# Antibody substitutions against a Novosphingobium album transcriptional regulator

The target, a transcriptional regulator from Novosphingobium album or one domain of it: MDHVELQLAMKAFRRAVAWCGSGAAFARRFGMKQQTVSYRLKNDIPLQSAEEVLSVEFATGISRHELRPDIYPIETPPSSGTPPGDASAAANPRTAAAG

The starting antibody Fv, numbered sequentially along each chain: VH: QVQLQQSGADLVRPGASVKLSCTASGFIFTKNWMHWVKQRPEQGLEWIGRILPEDGDTKYAPKFQDKATLTADTSSNTAYLQLSSLTSEDTAVYYCGRSIPKDSWGQGTTLTVSS VL: DIVMTQSQKLMSTSVGDRVSITCKASQIIDESVAWYQQKPGQSPKPLIYLADDRHTGVPDRFTGSGSGTDFTLTINNVQSDDLADYFCLQHDDGPFTFGAGTKLELK

Modelled complex:
């Protein structure tokens, strides 16, 4: 995962944490240990498994393409005019939720 | 566009109960925590609690645990705040809001509790 | 309950200035801070969440910073439309709590 993708994934992870309220609330809701969530947030470790990513997407509406853009790249054709290297188009949960 | 439409101003007597409503449009109601906030000029903003409409999961501030009841009706996209045993301390503007990070606030409902 | 302290109740500024509004939490809350703007007769408008994330439609002259207990909302190039009350909120797992507010006015 490159640095830009990591920053995007960590921003999405922090948004999911905020949706729950805190790291402790996130841990409780998604069946993770609080210290694991805290460690990942402090050390820039995004969600690690497909189960984690898809469970968070289902609960919060935050797209898998934001949570792990390295695993779930946007599959819409680049020829549609989306600028290369701009991952912000994948941050729209409404369009992702329809998928 | 996101919209939270709150019920109109209400005047009630002490000891009564009231149910304030907040109707949502423009987002997926069931997936968003709905928050309620009380505002009085000298007491500022006070968080009452939140509800997740899809499963009815609620959390209340301790101050409001015995005063407020949050419910949601997913068929009408409406969240409710019920306030019981009303006193003059319940006179305030009450706001509903969609959760952080996608924060949106309703226009507020003025409740007046008076003899 | 986590107390959010905004030590400045009133701040005077001029159009074009840079203003910093502070908020201090009574315990470590990491980045769980939001900022709101409120004008008379209106509901609060969300500006920032998670200490530094701007809400959609908020101008980039509004920036949030801080972690742990000390948080700042900075308004660069203040406009007359920015004159309002500003509140911080902690959105940690305890009951959410607001600061008392900082009023921003023109000199």
């Amino acid at each position: 995962m490159d640095h830009v993708e990591l920053q995007l994934a960590m921003k999405a992870f922090r948004r999911a944490v905020a949706w729950c309220g805190s790291g402790a609330a996130f841990a409780r809701r998604f069946g993770m240990k609080q210290q694991t969530v805290s460690y990942r947030l402090k050390n820039d470790i995004p969600l690690q498994s497909a189960e984690e990513v898809l469970s968070v997407e289902f609960a919060t509406g935050i797209s898998r393409h934001e949570l792990r853009p390295d695993i779930y790249p946007i599959e819409t054709p680049p020829s549609s005019g989306t600028p290369p290297g701009d991952a912000s188009a994948a941050a729209n949960p409404r369009t992702a939720a329809a998928g | 566009q996101v919209q939270l439409q709150q019920s109109g101003a209400d005047l009630v007597r002490p000891g009564a109960s009231v149910k304030l409503s907040c109707t949502a449009s423009g987002f997926i109601f069931t997936k968003n925590w709905m928050h309620w906030v009380k505002q009085r000029p000298e007491q500022g903003l006070e968080w009452i609690g939140r509800i997740l409409p899809e499963d009815g999961d609620t959390k209340y501030a301790p101050k409001f645990q015995d005063k407020a009841t949050l419910t949601a009706d997913t068929s009408s996209n409406t969240a409710y705040l019920q306030l019981s045993s009303l006193t003059s301390e319940d006179t305030a503007v009450y706001y509903c809001g969609r959760s952080i990070p996608k924060d949106s606030w309703g226009q507020g409902t003025t409740l007046t509790v008076s003899s | 309950d986590i107390v959010m302290t905004q030590s400045q109740k009133l701040m005077s500024t001029s159009v074009g200035d840079r203003v910093s509004i502070t908020c201090k939490a009574s315990q470590i809350i990491d980045e769980s801070v939001a900022w709101y703007q409120q004008k008379p007769g209106q509901s609060p408008k969300p500006l920032i969440y998670l200490a530094d994330d701007r809400h959609t439609g908020v101008p980039d002259r509004f920036t949030g910073s801080g972690s742990g207990t000390d948080f700042t909302l900075t308004i660069n190039n203040v406009q007359s439309d920015d004159l309002a009350d500003y509140f911080c909120l902690q959105h940690d797992d305890g009951p959410f709590t607001f600061g008392a507010g900082t009023k921003l006015e023109l000199k």

Every structure and binding outcome here is predicted by computation rather than measured.

## Mutant 1

Heavy-chain F27 grazes target R94, while heavy-chain K102 rests on target P93, near the like-charged R15. What does F27G+K102I do?

The pair is computed to be strongly unfavorable, and no reliable pose emerges. Glycine may loosen CDR-H1, but the two effects cannot be separated.

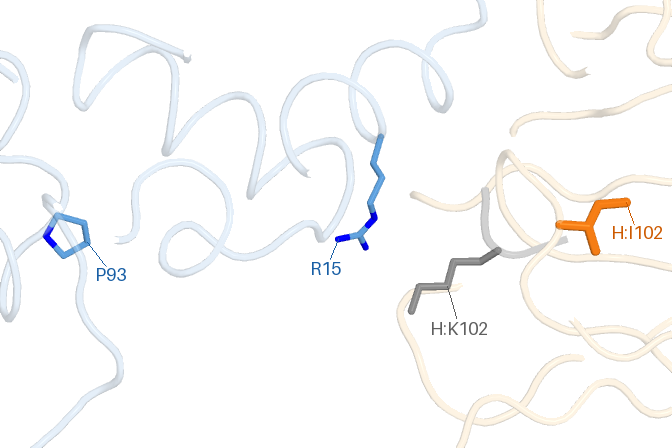
Heavy-chain K102I is shown with target R15 and P93, with the old side chain gray, the new one orange and target residues blue. Dashes in these pictures mark polar contacts in a single prediction; the text goes by what most predictions agree on, which may be fewer bonds.

## Mutant 2

Light-chain S32 brushes target G21, and light-chain D92 brushes G21 and S22. How does S32Q+D92L fare?

The modelled interaction gets much weaker, with no dependable placement. The longer glutamine may crowd this target loop, though leucine could also be responsible.

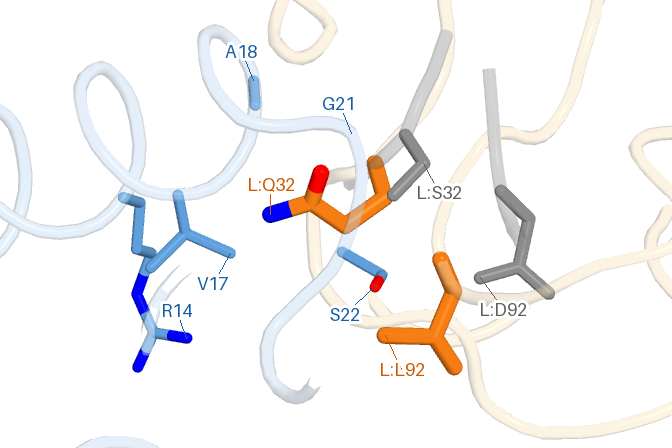
Light-chain S32Q+D92L is shown with target A18, G21 and S22.

## Mutant 3

What if light-chain D92, at the edge of target G21 and S22, alone changes, as D92Y?

The modelled interaction gets stronger, and this mutant becomes the parent. Y92 packs against target S22 and makes a backbone hydrogen bond with it. The pose shifts, adding heavy-chain K31 contacts with target T60 and G61 but breaking the salt bridge from light-chain D93 to target R28. The ring probably covers the loop better than a short carboxylate.

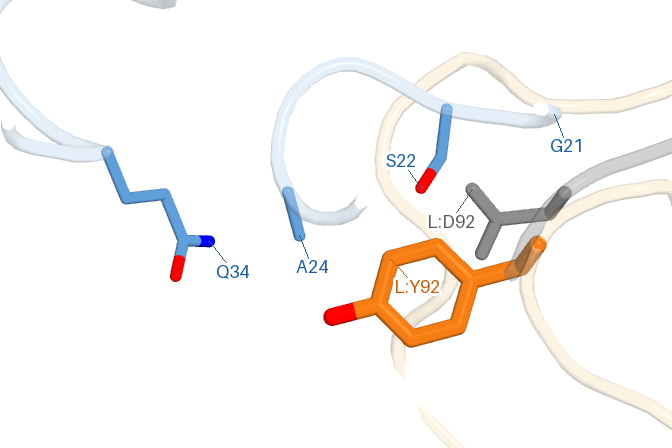
Light-chain D92Y is shown with target G21, S22, A24 and Q34.

## Mutant 4

Heavy-chain I100, in CDR-H3, lies against target A18. What follows from I100P?

It is computed to be highly unfavorable, leaving no trustworthy pose. Proline restricts the backbone, perhaps in a way that this parent's surrounding residues cannot accommodate.

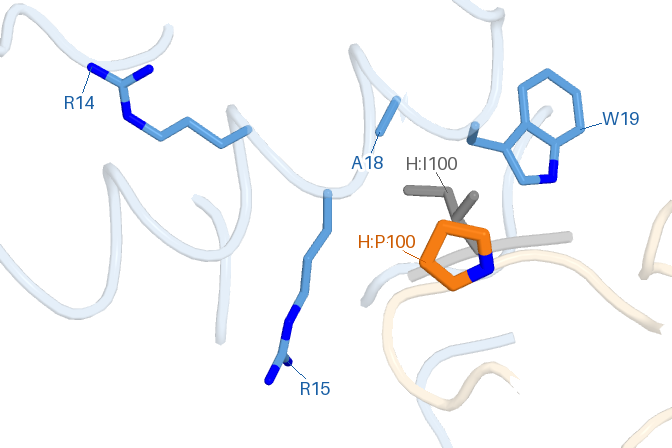
Heavy-chain I100P is overlaid on the parent's pose, with target R15, A18 and W19.

## Mutant 5

Heavy-chain K102 sits near target R15, and light-chain F96 has no consistent target contact. What comes of heavy-chain K102L + light-chain F96Y?

The combination is computed to be favorable and is carried forward. L102 makes no lasting contact, while Y96 just reaches target C20 and G21. Light-chain S32 gains a hydrogen bond to the target G21 backbone and light-chain Y49 packs against R15, though light-chain Y92 loses its bond to S22. Relief of charge repulsion is plausible, but neither substitution is tested alone.

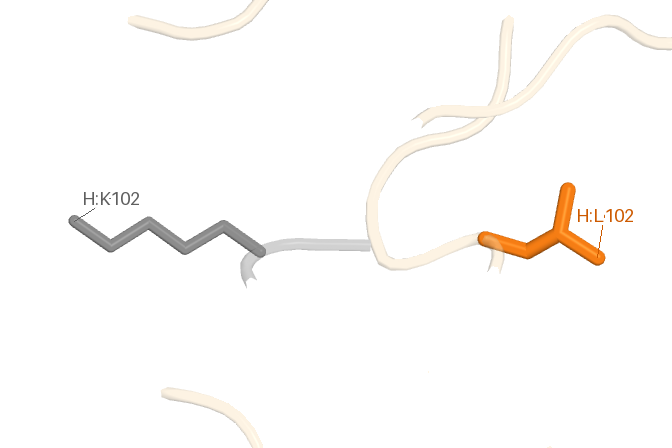
Heavy-chain K102L is shown with the old binder overlaid on the new pose and no target residue near enough to draw.

## Mutant 6

Light-chain L50 nestles against R14, V17 and A18 on a target helix. What is the effect of L50F?

The modelled interaction gets far weaker. F50 keeps only the R14 contact, and light-chain D53 stops packing against that arginine. A flat, rigid ring seems to fit this patch less well than branched leucine.

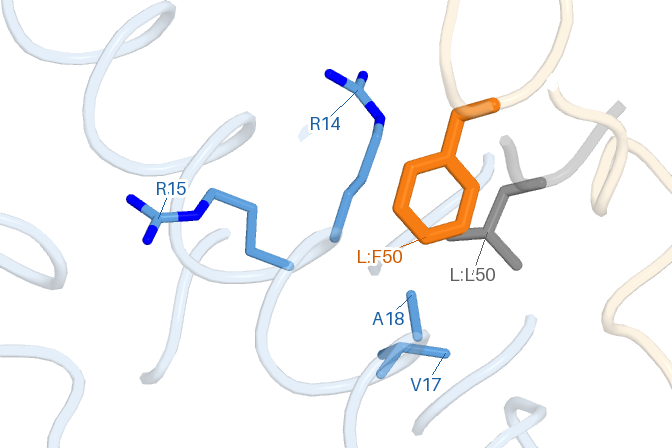
Light-chain L50F is shown with target R14, V17 and A18.

## Mutant 7

Light-chain S32 and H91 both hydrogen-bond to the target G21 backbone, and H91 also touches A18. How does S32D+H91Y compare with the parent?

It is computed to be very unfavorable, and the pose becomes uncertain. Aspartate normally cannot donate a hydrogen bond to a carbonyl, and tyrosine may be too large here; either could matter.

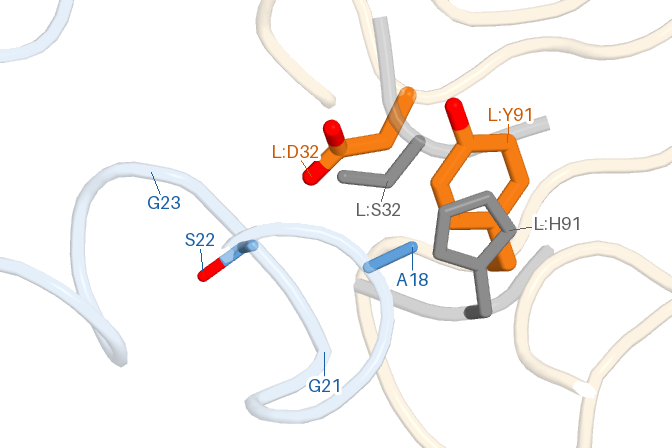
Light-chain S32D+H91Y is shown with target A18, G21 and S22.

## Mutant 8

Heavy-chain K31 makes backbone hydrogen bonds with target W19 and F58 and lies against T60 and G61. Heavy-chain W33 packs on target W19 and bonds to its backbone. What happens with K31R+W33P?

The modelled interaction weakens sharply, with no credible pose. Proline removes the large ring, and arginine's broader tip may not fit the lysine site, so the cause is unresolved.

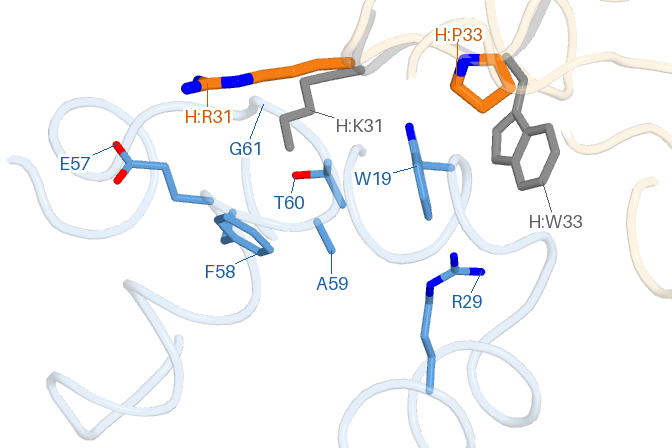
Heavy-chain K31R+W33P is overlaid on the parent's pose, with target W19, F58, T60 and G61.

## Mutant 9

Heavy-chain R50 skims target W19 and C20, and light-chain Y92 rests on target S22. Where does heavy-chain R50L + light-chain Y92W lead?

The pair is computed to be strongly unfavorable, and no clear binding mode remains. These modest contacts do not explain so large a loss.

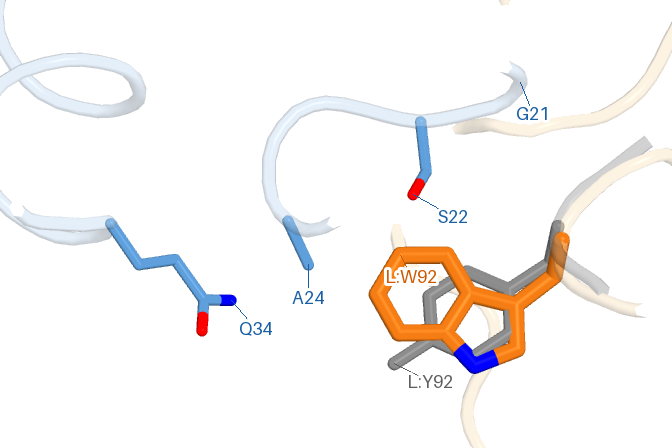
Light-chain Y92W is overlaid on the parent's pose, with target G21, S22, A24 and Q34.

## Mutant 10

Heavy-chain K31 engages target W19, F58, T60 and G61, heavy-chain I100 now touches R15, and light-chain H91 meets A18 and G21. What about heavy-chain K31E+I100L with light-chain H91Y?

The modelled interaction is much weaker and lacks a reliable pose. Glutamate cannot replace lysine as a donor to the target F58 backbone. However, H91Y also appears in mutant 7, and no single cause is isolated.

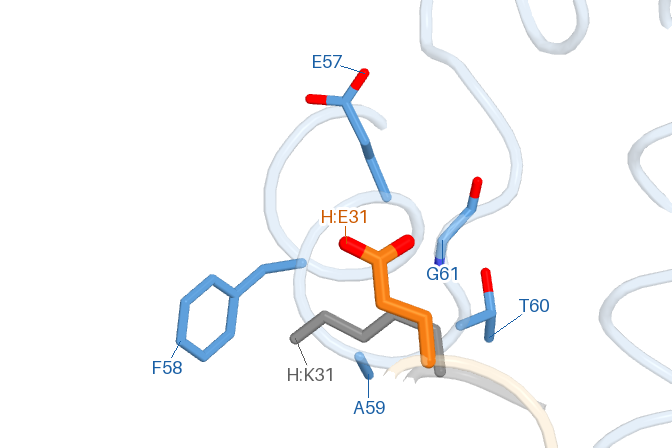
Heavy-chain K31E is overlaid on the parent's pose, with target E57, F58, T60 and G61.

## Mutant 11

Heavy-chain L52 packs against target W19, I100 against target R15, and P101 lightly against target A18. What does heavy-chain L52D+I100G+P101V bring?

It is computed to be highly unfavorable, with no settled placement. Putting a charge beside target W19 and making CDR-H3 more flexible could both contribute.

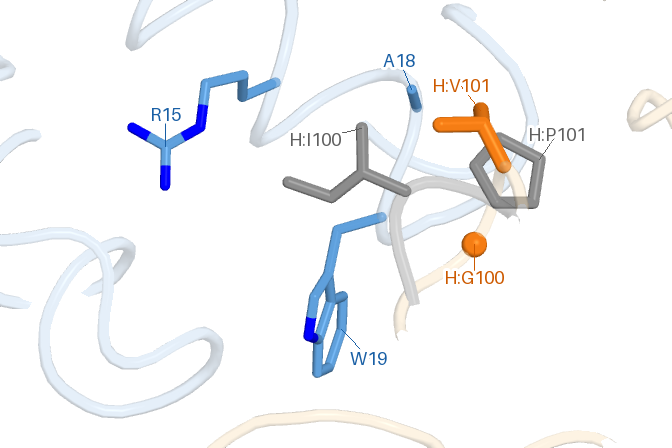
Heavy-chain I100G+P101V is overlaid on the parent's pose, with target R15, A18 and W19.

## Mutant 12

Heavy-chain W33 offers target W19 both packing and a hydrogen bond to its backbone. How does W33M perform?

The modelled interaction gets far weaker, and no convincing pose is found. Methionine is hydrophobic, but it lacks the broad face and ring NH that probably hold target W19.

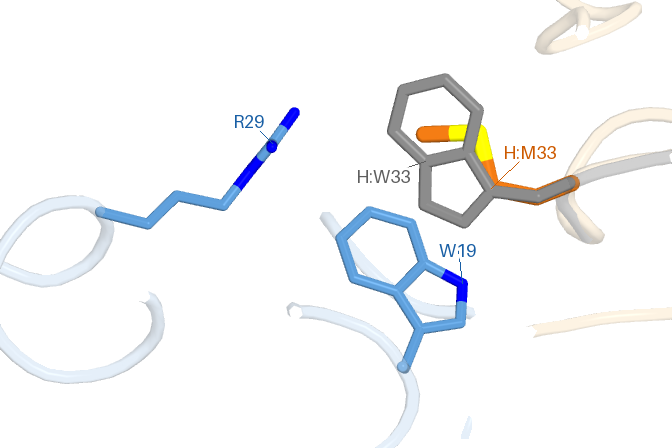
Heavy-chain W33M is overlaid on the parent's pose, with target W19 and R29.

## Mutant 13

What happens when the same heavy-chain contact with target W19 is changed by W33V?

Valine is computed to be very unfavorable, again without a dependable pose. It is probably too short to fill the space tryptophan leaves.

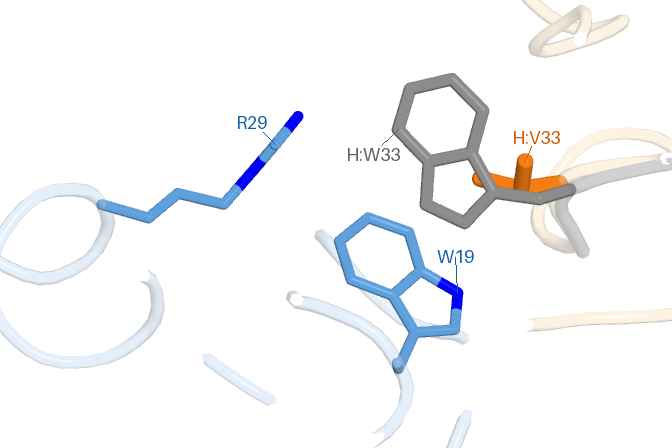
Heavy-chain W33V is overlaid on the parent's pose, with target W19 and R29.

## Mutant 14

And what does heavy-chain W33L do at this contact with target W19?

Here too the modelled interaction weakens greatly and the pose is uncertain. Together, these single substitutions suggest that hydrophobicity is not enough without an aromatic ring.

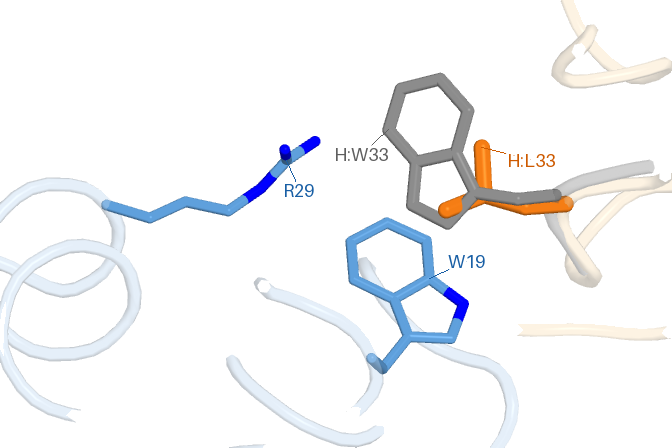
Heavy-chain W33L is shown with target W19 and R29.

## Mutant 15

Heavy-chain I100 touches target R15, light-chain H91 meets target A18 and the G21 backbone, and light-chain G94 has no regular contact. What results from heavy-chain I100P with light-chain H91T+G94D?

The modelled interaction gets stronger, making this the new parent. Heavy-chain P100 and P101 pack against target A18, and heavy-chain S99 against W19. Light-chain T91 keeps the hydrogen bond to target G21 and packs there too, while D94 makes no steady contact. Heavy-chain W33 and light-chain S32 lose their hydrogen bonds to the target backbone, and light-chain D53 loses its packing on R14.

I100P alone is predicted to be very costly in an earlier parent, so context evidently matters. The smaller threonine may let CDR-H3 settle against the helix, but no substitution can claim the gain alone.

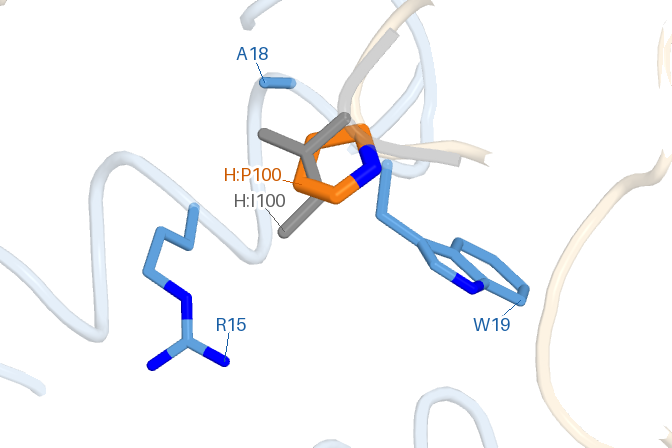
Heavy-chain I100P is shown with target R15, A18 and W19.

## Mutant 16

Heavy-chain W33 lies against target W19, and heavy-chain P100 against target A18. How does W33Y+P100I turn out?

It is computed to be unfavorable, so the parent stays. Y33 still packs on target W19 and adds a hydrogen bond to R29, while I100 contacts R15 and W19. The pose shifts, and heavy-chain S99 loses target W19. An aromatic ring seems able to preserve a pose, but either substitution could account for the decline.

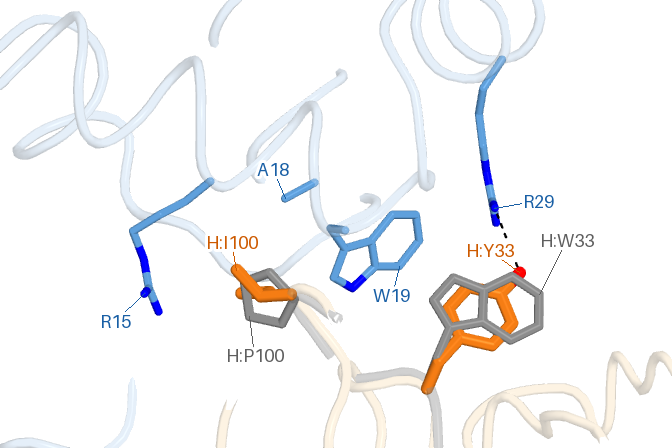
Heavy-chain W33Y+P100I is shown with target R15, A18, W19 and R29.

## What the target wants

Mutant 15 is the best design, with a confidently modelled interface and a predicted interaction far stronger than at the start. It carries heavy-chain I100P+K102L and light-chain H91T+D92Y+G94D+F96Y.

Its sequence: VH: QVQLQQSGADLVRPGASVKLSCTASGFIFTKNWMHWVKQRPEQGLEWIGRILPEDGDTKYAPKFQDKATLTADTSSNTAYLQLSSLTSEDTAVYYCGRSPPLDSWGQGTTLTVSS VL: DIVMTQSQKLMSTSVGDRVSITCKASQIIDESVAWYQQKPGQSPKPLIYLADDRHTGVPDRFTGSGSGTDFTLTINNVQSDDLADYFCLQTYDDPYTFGAGTKLELK

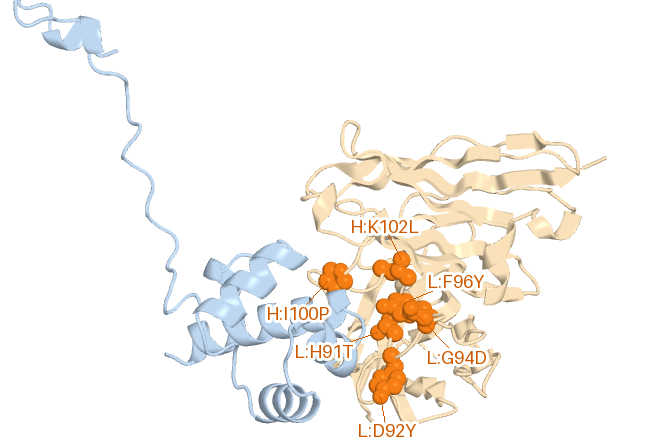
The final complex is shown with the target pale blue, the binder pale orange and side chains that differ from the start as orange spheres.

The predictions favor close packing along the target helix from R14 to W19. Target W19 prefers an aromatic partner at heavy-chain 33, with tryptophan best supported, flanked by heavy-chain L52 and S99. Target A18 accepts heavy-chain prolines at 100 and 101, although P100 is favored only alongside light-chain H91T+G94D in the later parent. Branched light-chain L50 covers target R14, V17 and A18, light-chain Y49 lies against R15, and acidic light-chain D53 pairs with R14.

At the target's G21 and S22 loop, the favored designs have small polar residues at light-chain 32 and 91, with tyrosine at 92. Heavy-chain K31 ties in target F58, T60 and G61.

The predictions argue most clearly against aliphatic replacements for heavy-chain W33 and phenylalanine at light-chain 50. Less certainly, because the evidence comes from combined substitutions, they discourage replacing heavy-chain K31, placing tyrosine at light-chain 91 and leaving a positive charge at heavy-chain 102, near target R15.